Antibody Fv design against a Sphingomonas DUF2635 domain-containing protein

A loop proline, its ring surrounded by side chains from the antibody's heavy-chain CDR3, was the landmark of the site on this Sphingomonas DUF2635 domain-containing protein. All structures and outcomes here were computed, with predicted complexes evaluated at the interface, and none was measured.

Target sequence: MSDRRFIKPAPGLSVHDPETGRPLVPQGRGVAWNSWWQRRWNDRDVIATTEAEIAAAEKAAEKAAAKAATKPAEGSTEQ

Starting Fv: VH: EVQLQQSGAELVKPGASVKLSCTASGFSITELIVHWVKQRPEKGLEWIGRIIIRKGDIKYDPKFQDKATITADTSSNTAYLQLSSLTSEDTAVYYCAGLDFYYTAYWGQGTTLTVSS VL: DIQMTQSPASLSASVGETVTITCRASGNIYGYLAWYQQKQGKSPQLLVYNAFNLADGVPSRFSGSGSGTQYSLKINSLQPEDFGSYYCQHALYDPHTFGGGTKLEIK

Folding the sequences together gives this model.
Amino acid sequence: MSDRRFIKPAPGLSVHDPETGRPLVPQGRGVAWNSWWQRRWNDRDVIATTEAEIAAAEKAAEKAAAKAATKPAEGSTEQ
Amino acid sequence: EVQLQQSGAELVKPGASVKLSCTASGFSITELIVHWVKQRPEKGLEWIGRIIIRKGDIKYDPKFQDKATITADTSSNTAYLQLSSLTSEDTAVYYCAGLDFYYTAYWGQGTTLTVSS
Amino acid sequence: DIQMTQSPASLSASVGETVTITCRASGNIYGYLAWYQQKQGKSPQLLVYNAFNLADGVPSRFSGSGSGTQYSLKINSLQPEDFGSYYCQHALYDPHTFGGGTKLEIK
């Protein structure tokens, strides 16, 4: 039985992610809740999010990357 | 609506100190991370430091560690930037800025500091 | 400390053109990047946070992209109100350093 919660850094802060050894990604992720995350929560270093909000943020990032990658070539030919 | 109102322009002599203020309205300053930013015309924006007021957690860019002192007074809903041992290099506009939980950024209007002999 | 190298330092373009401004970080900033616009005589305003997200009220002709150490701001169909200065800033570690800025002038 796992207690999985969806969290992200509070705006303006960054938080170490001990499971990855890197900063927690800005859009957040699902984590197995433990004492480390409880301390981050108590300190207000992280806030709640949802799986849907994370997916939406990742979709927006993919759309932005696709737009950036194709626009220079298409901009010259799409007039 | 949240506003950050900064103190008025300052004209000071080299070697003096000055204390600039940034007062929040429409929101408690304890809910903000307040950043201080310096802007000289030829240098662009420079981050001085920030205070997480609810924690009393203050950090500075090392370049400003011996120049700047950031404090806050929650009873007056005001953050402060004190600059010491002023020189002509401190002549700039100084901004305070805050970020809320919805990624809305609030910038003060800036305080012009002129250090003149 | 992470340093931000922003380019170009100045840029001149006509209304209707598309421009791109870039920032390179000296280390991975994991998408913790913001873009600001500053019009002459005014305070900076947030355009983009967390590399991709438009701040409220920012027109969709602005877009942010990038990952790792390389990030860009694109302005499609440039309008007269878009001239001014643009700055990137990372928000990963203290200090939250700014790029050197890009002055965008409309021809």

Antibody residues carry H: or L: and are numbered sequentially along each chain; unprefixed residues are the target's. At the start, CDR-H3 surrounded that proline, Pro11, while CDR-H2 met Asp43, Arg44 and Asp45, and the light chain covered Ser14 and the Arg22–Pro26 loop. Each step was compared with the parent sequence, the best design up to that point.

Step 1. H:p.Arg54Asn, H:p.Asp100Gly, L:p.Tyr32Ile and L:p.Phe52Leu were together predicted to be strongly deleterious. No reliable docking emerged, so the new contacts were unknown. In the parent, H:Arg54 had hydrogen-bonded to the Asp43 and Arg44 backbone, H:Asp100 had grazed Pro11, and L:Phe52 had rested on Ala61. L:Tyr32 had lain against Ser14 and Pro26 while hydrogen-bonding to the Leu24 backbone. Any of these losses could have mattered.

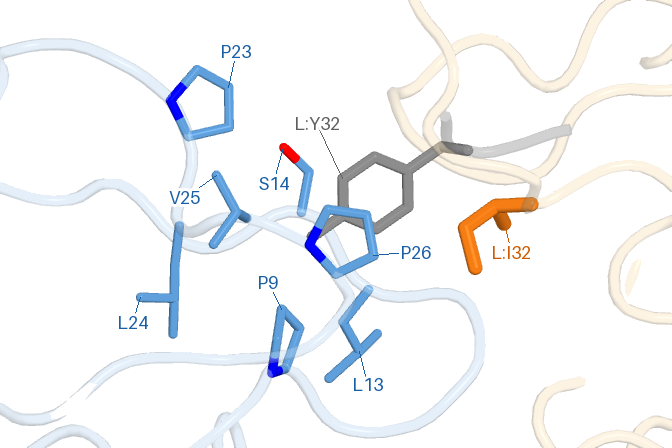
L:p.Tyr32Ile near Ser14, Leu24 and Pro26, with the old side chain gray, the new one orange and target residues blue. Each close-up shows one of several predicted models, with close polar atoms joined by dashes; the text follows the consensus of the predictions, so the two can differ.

Step 2. With H:p.Arg54Trp and H:p.Tyr103Asn, the design ranked worse. In CDR-H2, tryptophan kept contact with Arg44 and removed a like-charge pairing, but gave up arginine's backbone hydrogen bonds. H:Lys55 gained one to Asp43, while H:Glu31 lost its salt bridge to Arg44. In CDR-H3, the small, polar asparagine only brushed Pro11, where tyrosine had offered a broad ring.

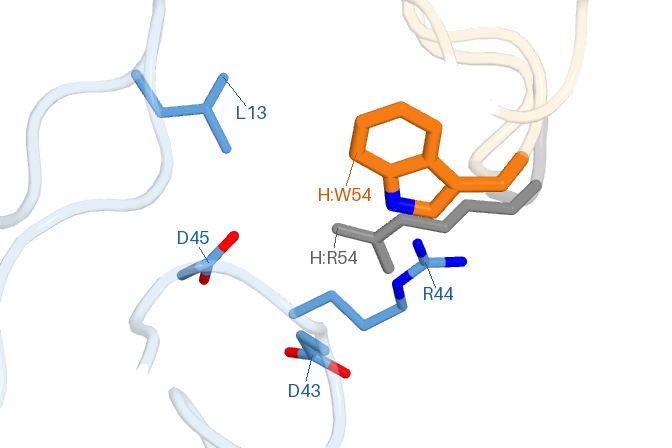
H:p.Arg54Trp beside Asp43, Arg44 and Asp45.

Step 3. The predicted effect of H:p.Arg54Tyr, H:p.Phe101Ser, H:p.Tyr103Asn and L:p.Tyr93Lys was negative. H:Tyr54 leaned on Arg44 and H:Ser101 still met Pro11, but H:Asn103 again made only glancing contact. L:Lys93 lost a faint touch on Pro23, and H:Ile52 left Leu13. The mutation shared with step 2 suggested that Pro11 needed a larger neighbor at H:103.

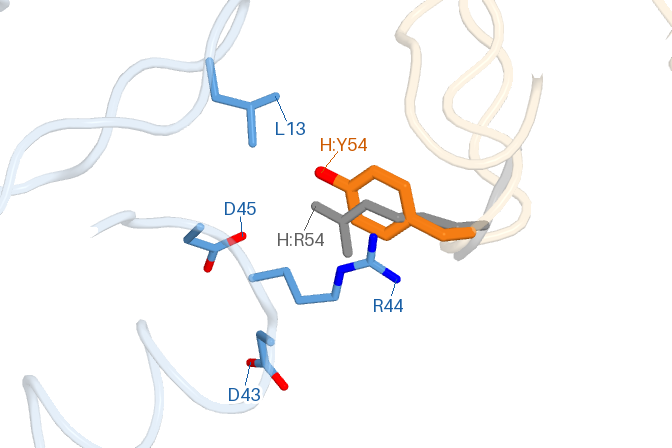
H:p.Arg54Tyr beside Asp43, Arg44 and Asp45.

Step 4. Combining H:p.Ile52Pro, H:p.Lys55Tyr, H:p.Tyr103Trp and L:p.Tyr32His was computed to be highly unfavorable. The complex could not be modelled with confidence. The mutations replaced side chains that had met Leu13, Asp45, Pro11 and Pro26, respectively. Tyrosine could not reproduce lysine's salt bridge, and proline may have strained CDR-H2, but no single cause could be assigned.

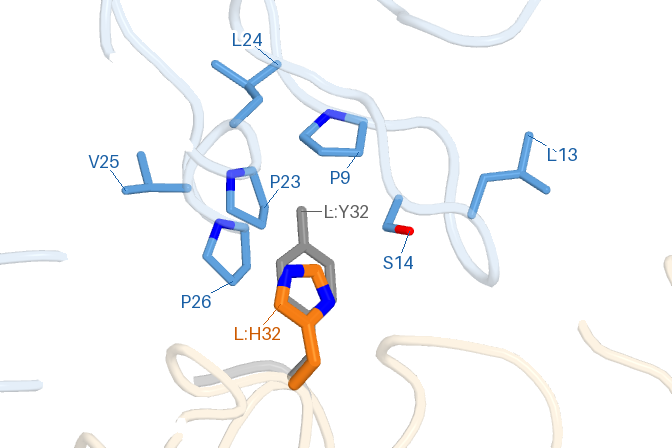
L:p.Tyr32His, overlaid on the parent's pose, near Ser14, Leu24 and Pro26.

Step 5. H:p.Arg54Trp, H:p.Phe101Ser and H:p.Thr104Asn were predicted to be neutral, and the parent sequence stayed. H:Trp54 again lay on Arg44, and the H:Glu31 salt bridge disappeared. H:Ser101 merely skimmed Pro11 and Ile47, while H:104 had no lasting contact before or after. Unlike step 2, this variant retained H:Tyr103, strengthening the suspicion against asparagine there.

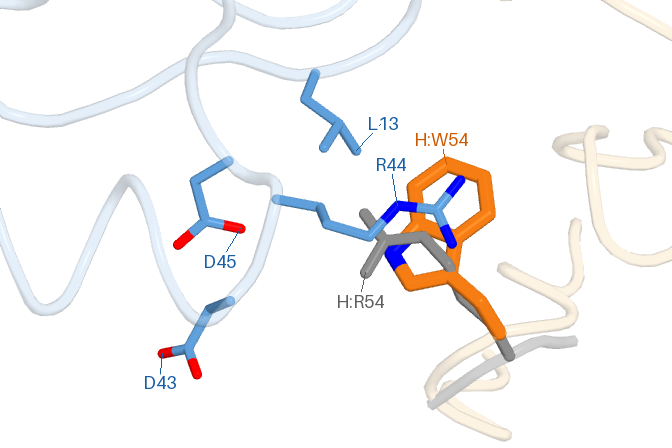
H:p.Arg54Trp with Leu13, Asp43, Arg44 and Asp45.

Step 6. H:p.Arg54Trp, H:p.Phe101Ser, L:p.Gly31Leu and L:p.Ala51Thr ranked better and formed the new parent sequence. The heavy-chain contacts changed as in step 5, pointing toward the light-chain pair. In CDR-L1, glycine had scarcely reached Pro26, whereas leucine settled against it, a natural match of nonpolar surfaces. That was the likeliest gain, although L:Thr51, which stayed off the target, could have helped indirectly.

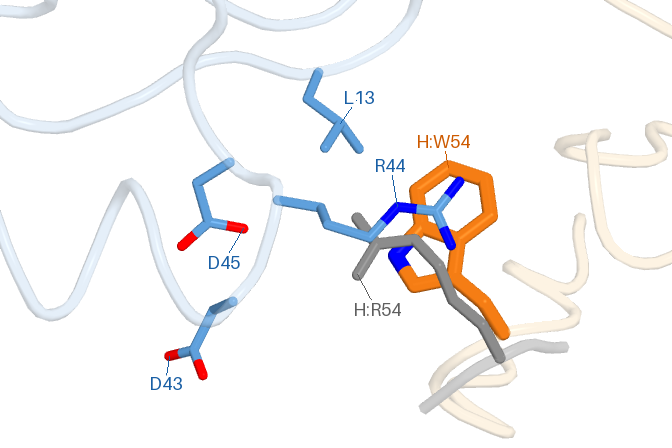
H:p.Arg54Trp next to Asp43, Arg44 and Asp45.

Step 7. For H:p.Trp54Phe with H:p.Lys55Tyr, the predicted effect was sharply negative. No trustworthy pose was found. Phenylalanine offered Arg44 a smaller ring, and tyrosine removed the positive charge that had sat by Asp43 and paired with Asp45. The charge loss, shared with step 4, seemed the more likely cause.

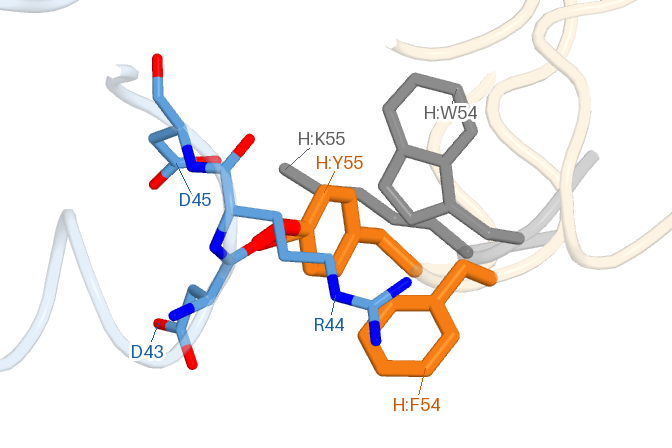
H:p.Lys55Tyr and H:p.Trp54Phe facing Asp43, Arg44 and Asp45.

Step 8. H:p.Ile53Leu and H:p.Tyr103Trp were predicted to be beneficial, and both were carried forward. H:53 made no sustained contact with either side chain. H:Trp103 lay against Pro11 as tyrosine had, and its larger ring plausibly covered the proline more fully. Its presence here suggested that the trouble in step 4 came from the other mutations.

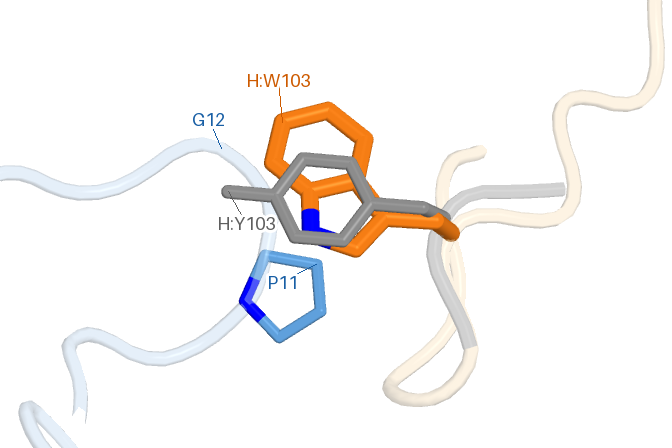
H:p.Tyr103Trp beside Pro11 and Gly12.

Step 9. The set H:p.Ala105Leu, L:p.Ile29Val and L:p.Asp94Pro was computed to be favorable and joined the parent sequence. None of these positions held the target before or after. Elsewhere, a hydrogen bond to the Asp43 backbone passed from H:Trp54 to H:Lys55, and H:Ile52 loosened from Leu13. The contacts did not explain the gain; a change in loop shape was one possibility.

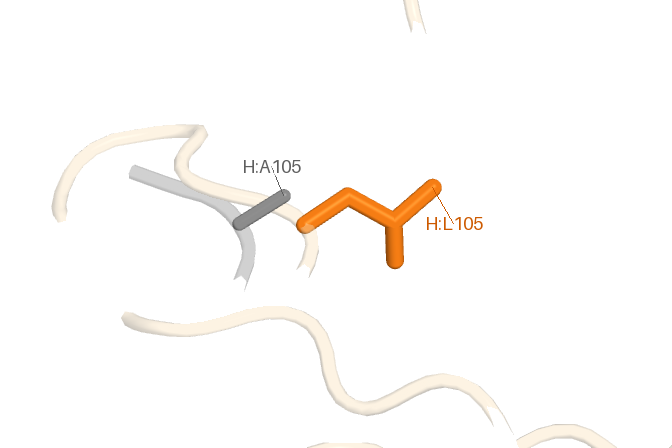
H:p.Ala105Leu, with no target residue close enough to be drawn.

Step 10. After H:p.Ile52Gly, H:p.Lys55Leu, H:p.Asp100Ser and L:p.Tyr32Met, the design ranked far worse. The Fv docked differently. H:Leu55 lay on Gly21 instead of bonding to Asp43 and Asp45, and L:Met32 traded Ser14, Leu24 and Pro26 for Thr20, Arg22 and Val25. Light touches at H:52 and H:100 vanished. Removing anchors from both chains probably released the original pose.

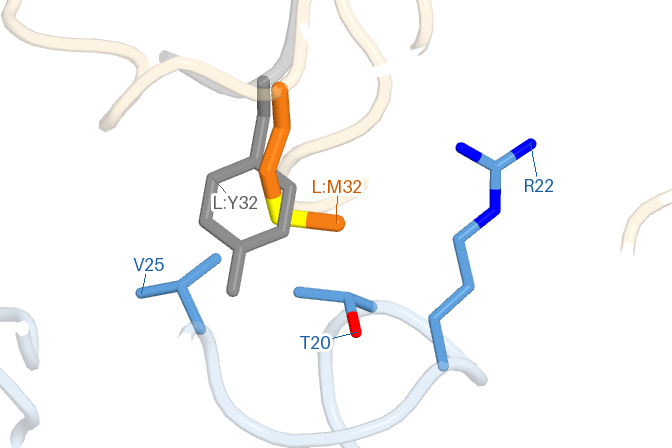
L:p.Tyr32Met near Thr20, Arg22 and Val25, with the parent Fv overlaid on the new pose.

Step 11. H:p.Ser101Thr, H:p.Tyr102Phe and L:p.Tyr32Thr were predicted to be severely deleterious. Both CDR-H3 positions grazed Pro11 as before. The short L:Thr32, however, lost Ser14 and the Leu24 hydrogen bond and hardly reached Pro26, making it the main suspect. H:Ile33 also left Gly12 and H:Lys55 lost its backbone bond; a restored H:Glu31 salt bridge did not compensate.

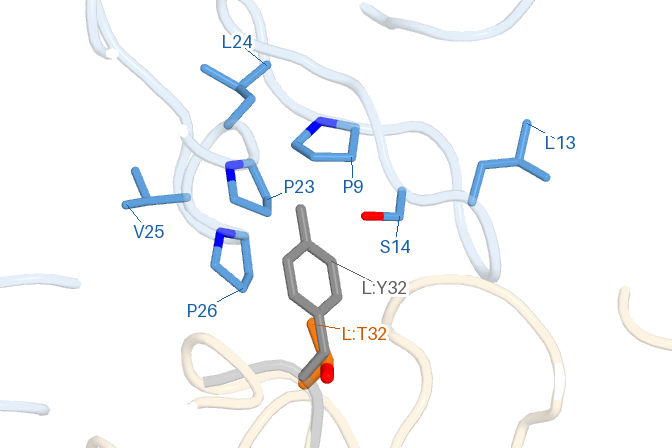
L:p.Tyr32Thr near Ser14, Leu24 and Pro26.

Step 12. The pair L:p.Tyr32Leu and L:p.Tyr93Arg had a large negative predicted effect. Leucine kept only the Pro26 contact, and L:Arg93 in CDR-L3 lost tyrosine's slight hold on Ser14 and Pro23. The pose shifted, costing H:Ile33 its contact with Gly12, H:Lys55 its backbone bond, and L:Leu92 its contact with Pro23. Nonpolar bulk at L:32 appeared insufficient.

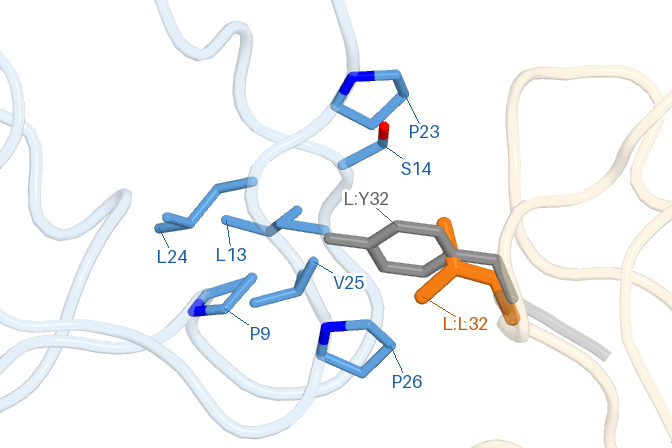
L:p.Tyr32Leu near Ser14, Pro23, Leu24 and Pro26.

Step 13. H:p.Ile33Val, H:p.Tyr102Phe, L:p.Tyr32Leu and L:p.Tyr93Thr were computed to be very unfavorable. Leucine reached both Ser14 and Pro26 this time, without the Leu24 hydrogen bond, yet the pose again shifted. In CDR-H1, the shorter H:Val33 lost Gly12 and Leu13, a second plausible cost, although H:Ile52 regained Leu13. H:Phe102 and L:Thr93 remained marginal.

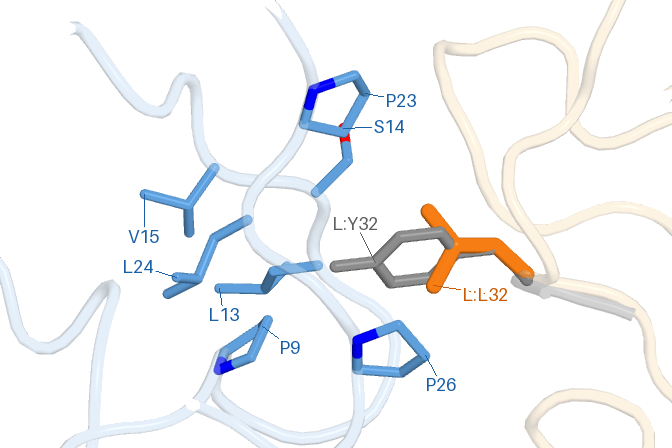
L:p.Tyr32Leu near Ser14, Val15, Leu24 and Pro26.

Step 14. With H:p.Glu31Asp, H:p.Trp54Tyr, H:p.Ser101Arg and L:p.Tyr32Phe, the ranking was essentially unchanged, and the parent sequence was retained. L:Phe32 lost the Leu24 hydrogen bond but kept Ser14 and Pro26 and added Pro9, suggesting that the flat ring mattered more than the hydroxyl. H:Tyr54 still covered Arg44, H:Arg101 only brushed Pro11, and H:Asp31 stayed clear of the target.

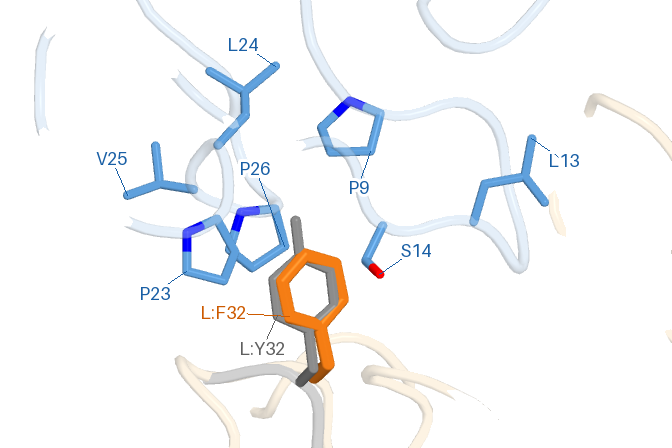
L:p.Tyr32Phe near Pro9, Ser14, Leu24 and Pro26.

Step 15. L:p.Tyr30Leu with L:p.Tyr32Gly ranked much worse. L:Leu30 kept Arg22 but exchanged Pro23 for Val25, and glycine retained only a trace of contact with Pro26. As the pose slid, L:Leu31 moved from Pro26 to Ala61, and framework residues L:Thr18 and L:Thr20 met Glu78 and Ser76. These new contacts apparently could not replace the CDR-L1 rings.

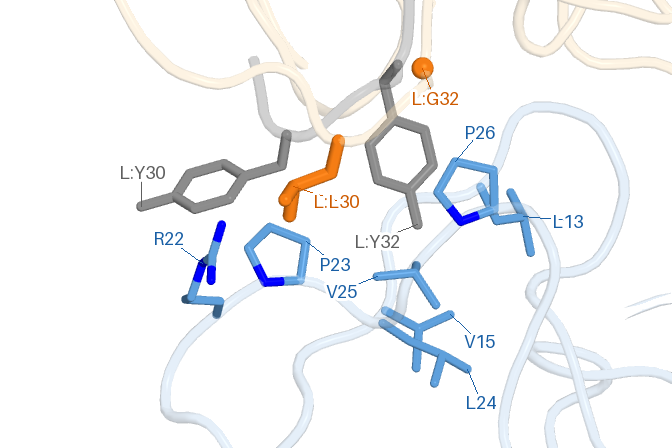
L:p.Tyr30Leu and L:p.Tyr32Gly along Arg22, Pro23, Val25 and Pro26.

The best design was the product of step 9, carrying the mutations from steps 6, 8 and 9. It ranked far better than the start, and its interface was predicted with confidence.

Final Fv: VH: EVQLQQSGAELVKPGASVKLSCTASGFSITELIVHWVKQRPEKGLEWIGRIILWKGDIKYDPKFQDKATITADTSSNTAYLQLSSLTSEDTAVYYCAGLDSYWTLYWGQGTTLTVSS VL: DIQMTQSPASLSASVGETVTITCRASGNVYLYLAWYQQKQGKSPQLLVYNTFNLADGVPSRFSGSGSGTQYSLKINSLQPEDFGSYYCQHALYPPHTFGGGTKLEIK

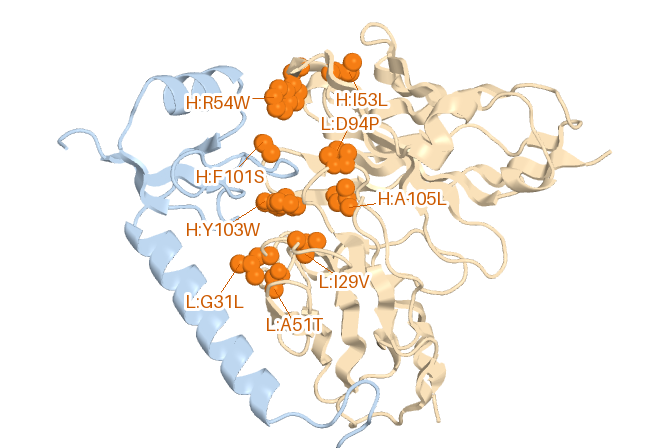
The final complex, with the target pale blue, the Fv pale orange and side chains that differ from the start as orange spheres.

Because mutations always came in groups, the preferences at individual positions remained inferences. Most consistently, the predictions favored a six-membered aromatic ring at L:32, against Ser14 and Pro26. Tyrosine served and phenylalanine appeared tolerated, whereas every variant with an aliphatic residue, threonine, glycine or histidine there ranked far worse. Around it, they favored leucine at L:31 on Pro26, with L:Tyr30 on Arg22 and Pro23, and L:Leu92 on Pro23 with its backbone bonded to Ser14.

On the heavy chain, the predictions favored a large aromatic residue at H:103 beside H:Leu99 on Pro11, isoleucine at H:33 over Gly12 and Leu13, and lysine at H:55 for Asp43 and Asp45. Tryptophan or tyrosine at H:54 could cover Arg44, while H:101 seemed permissive and the H:Glu31 salt bridge dispensable. The changes they argued against most were removing the L:32 ring, removing the H:55 charge, and placing a small polar residue such as asparagine at H:103.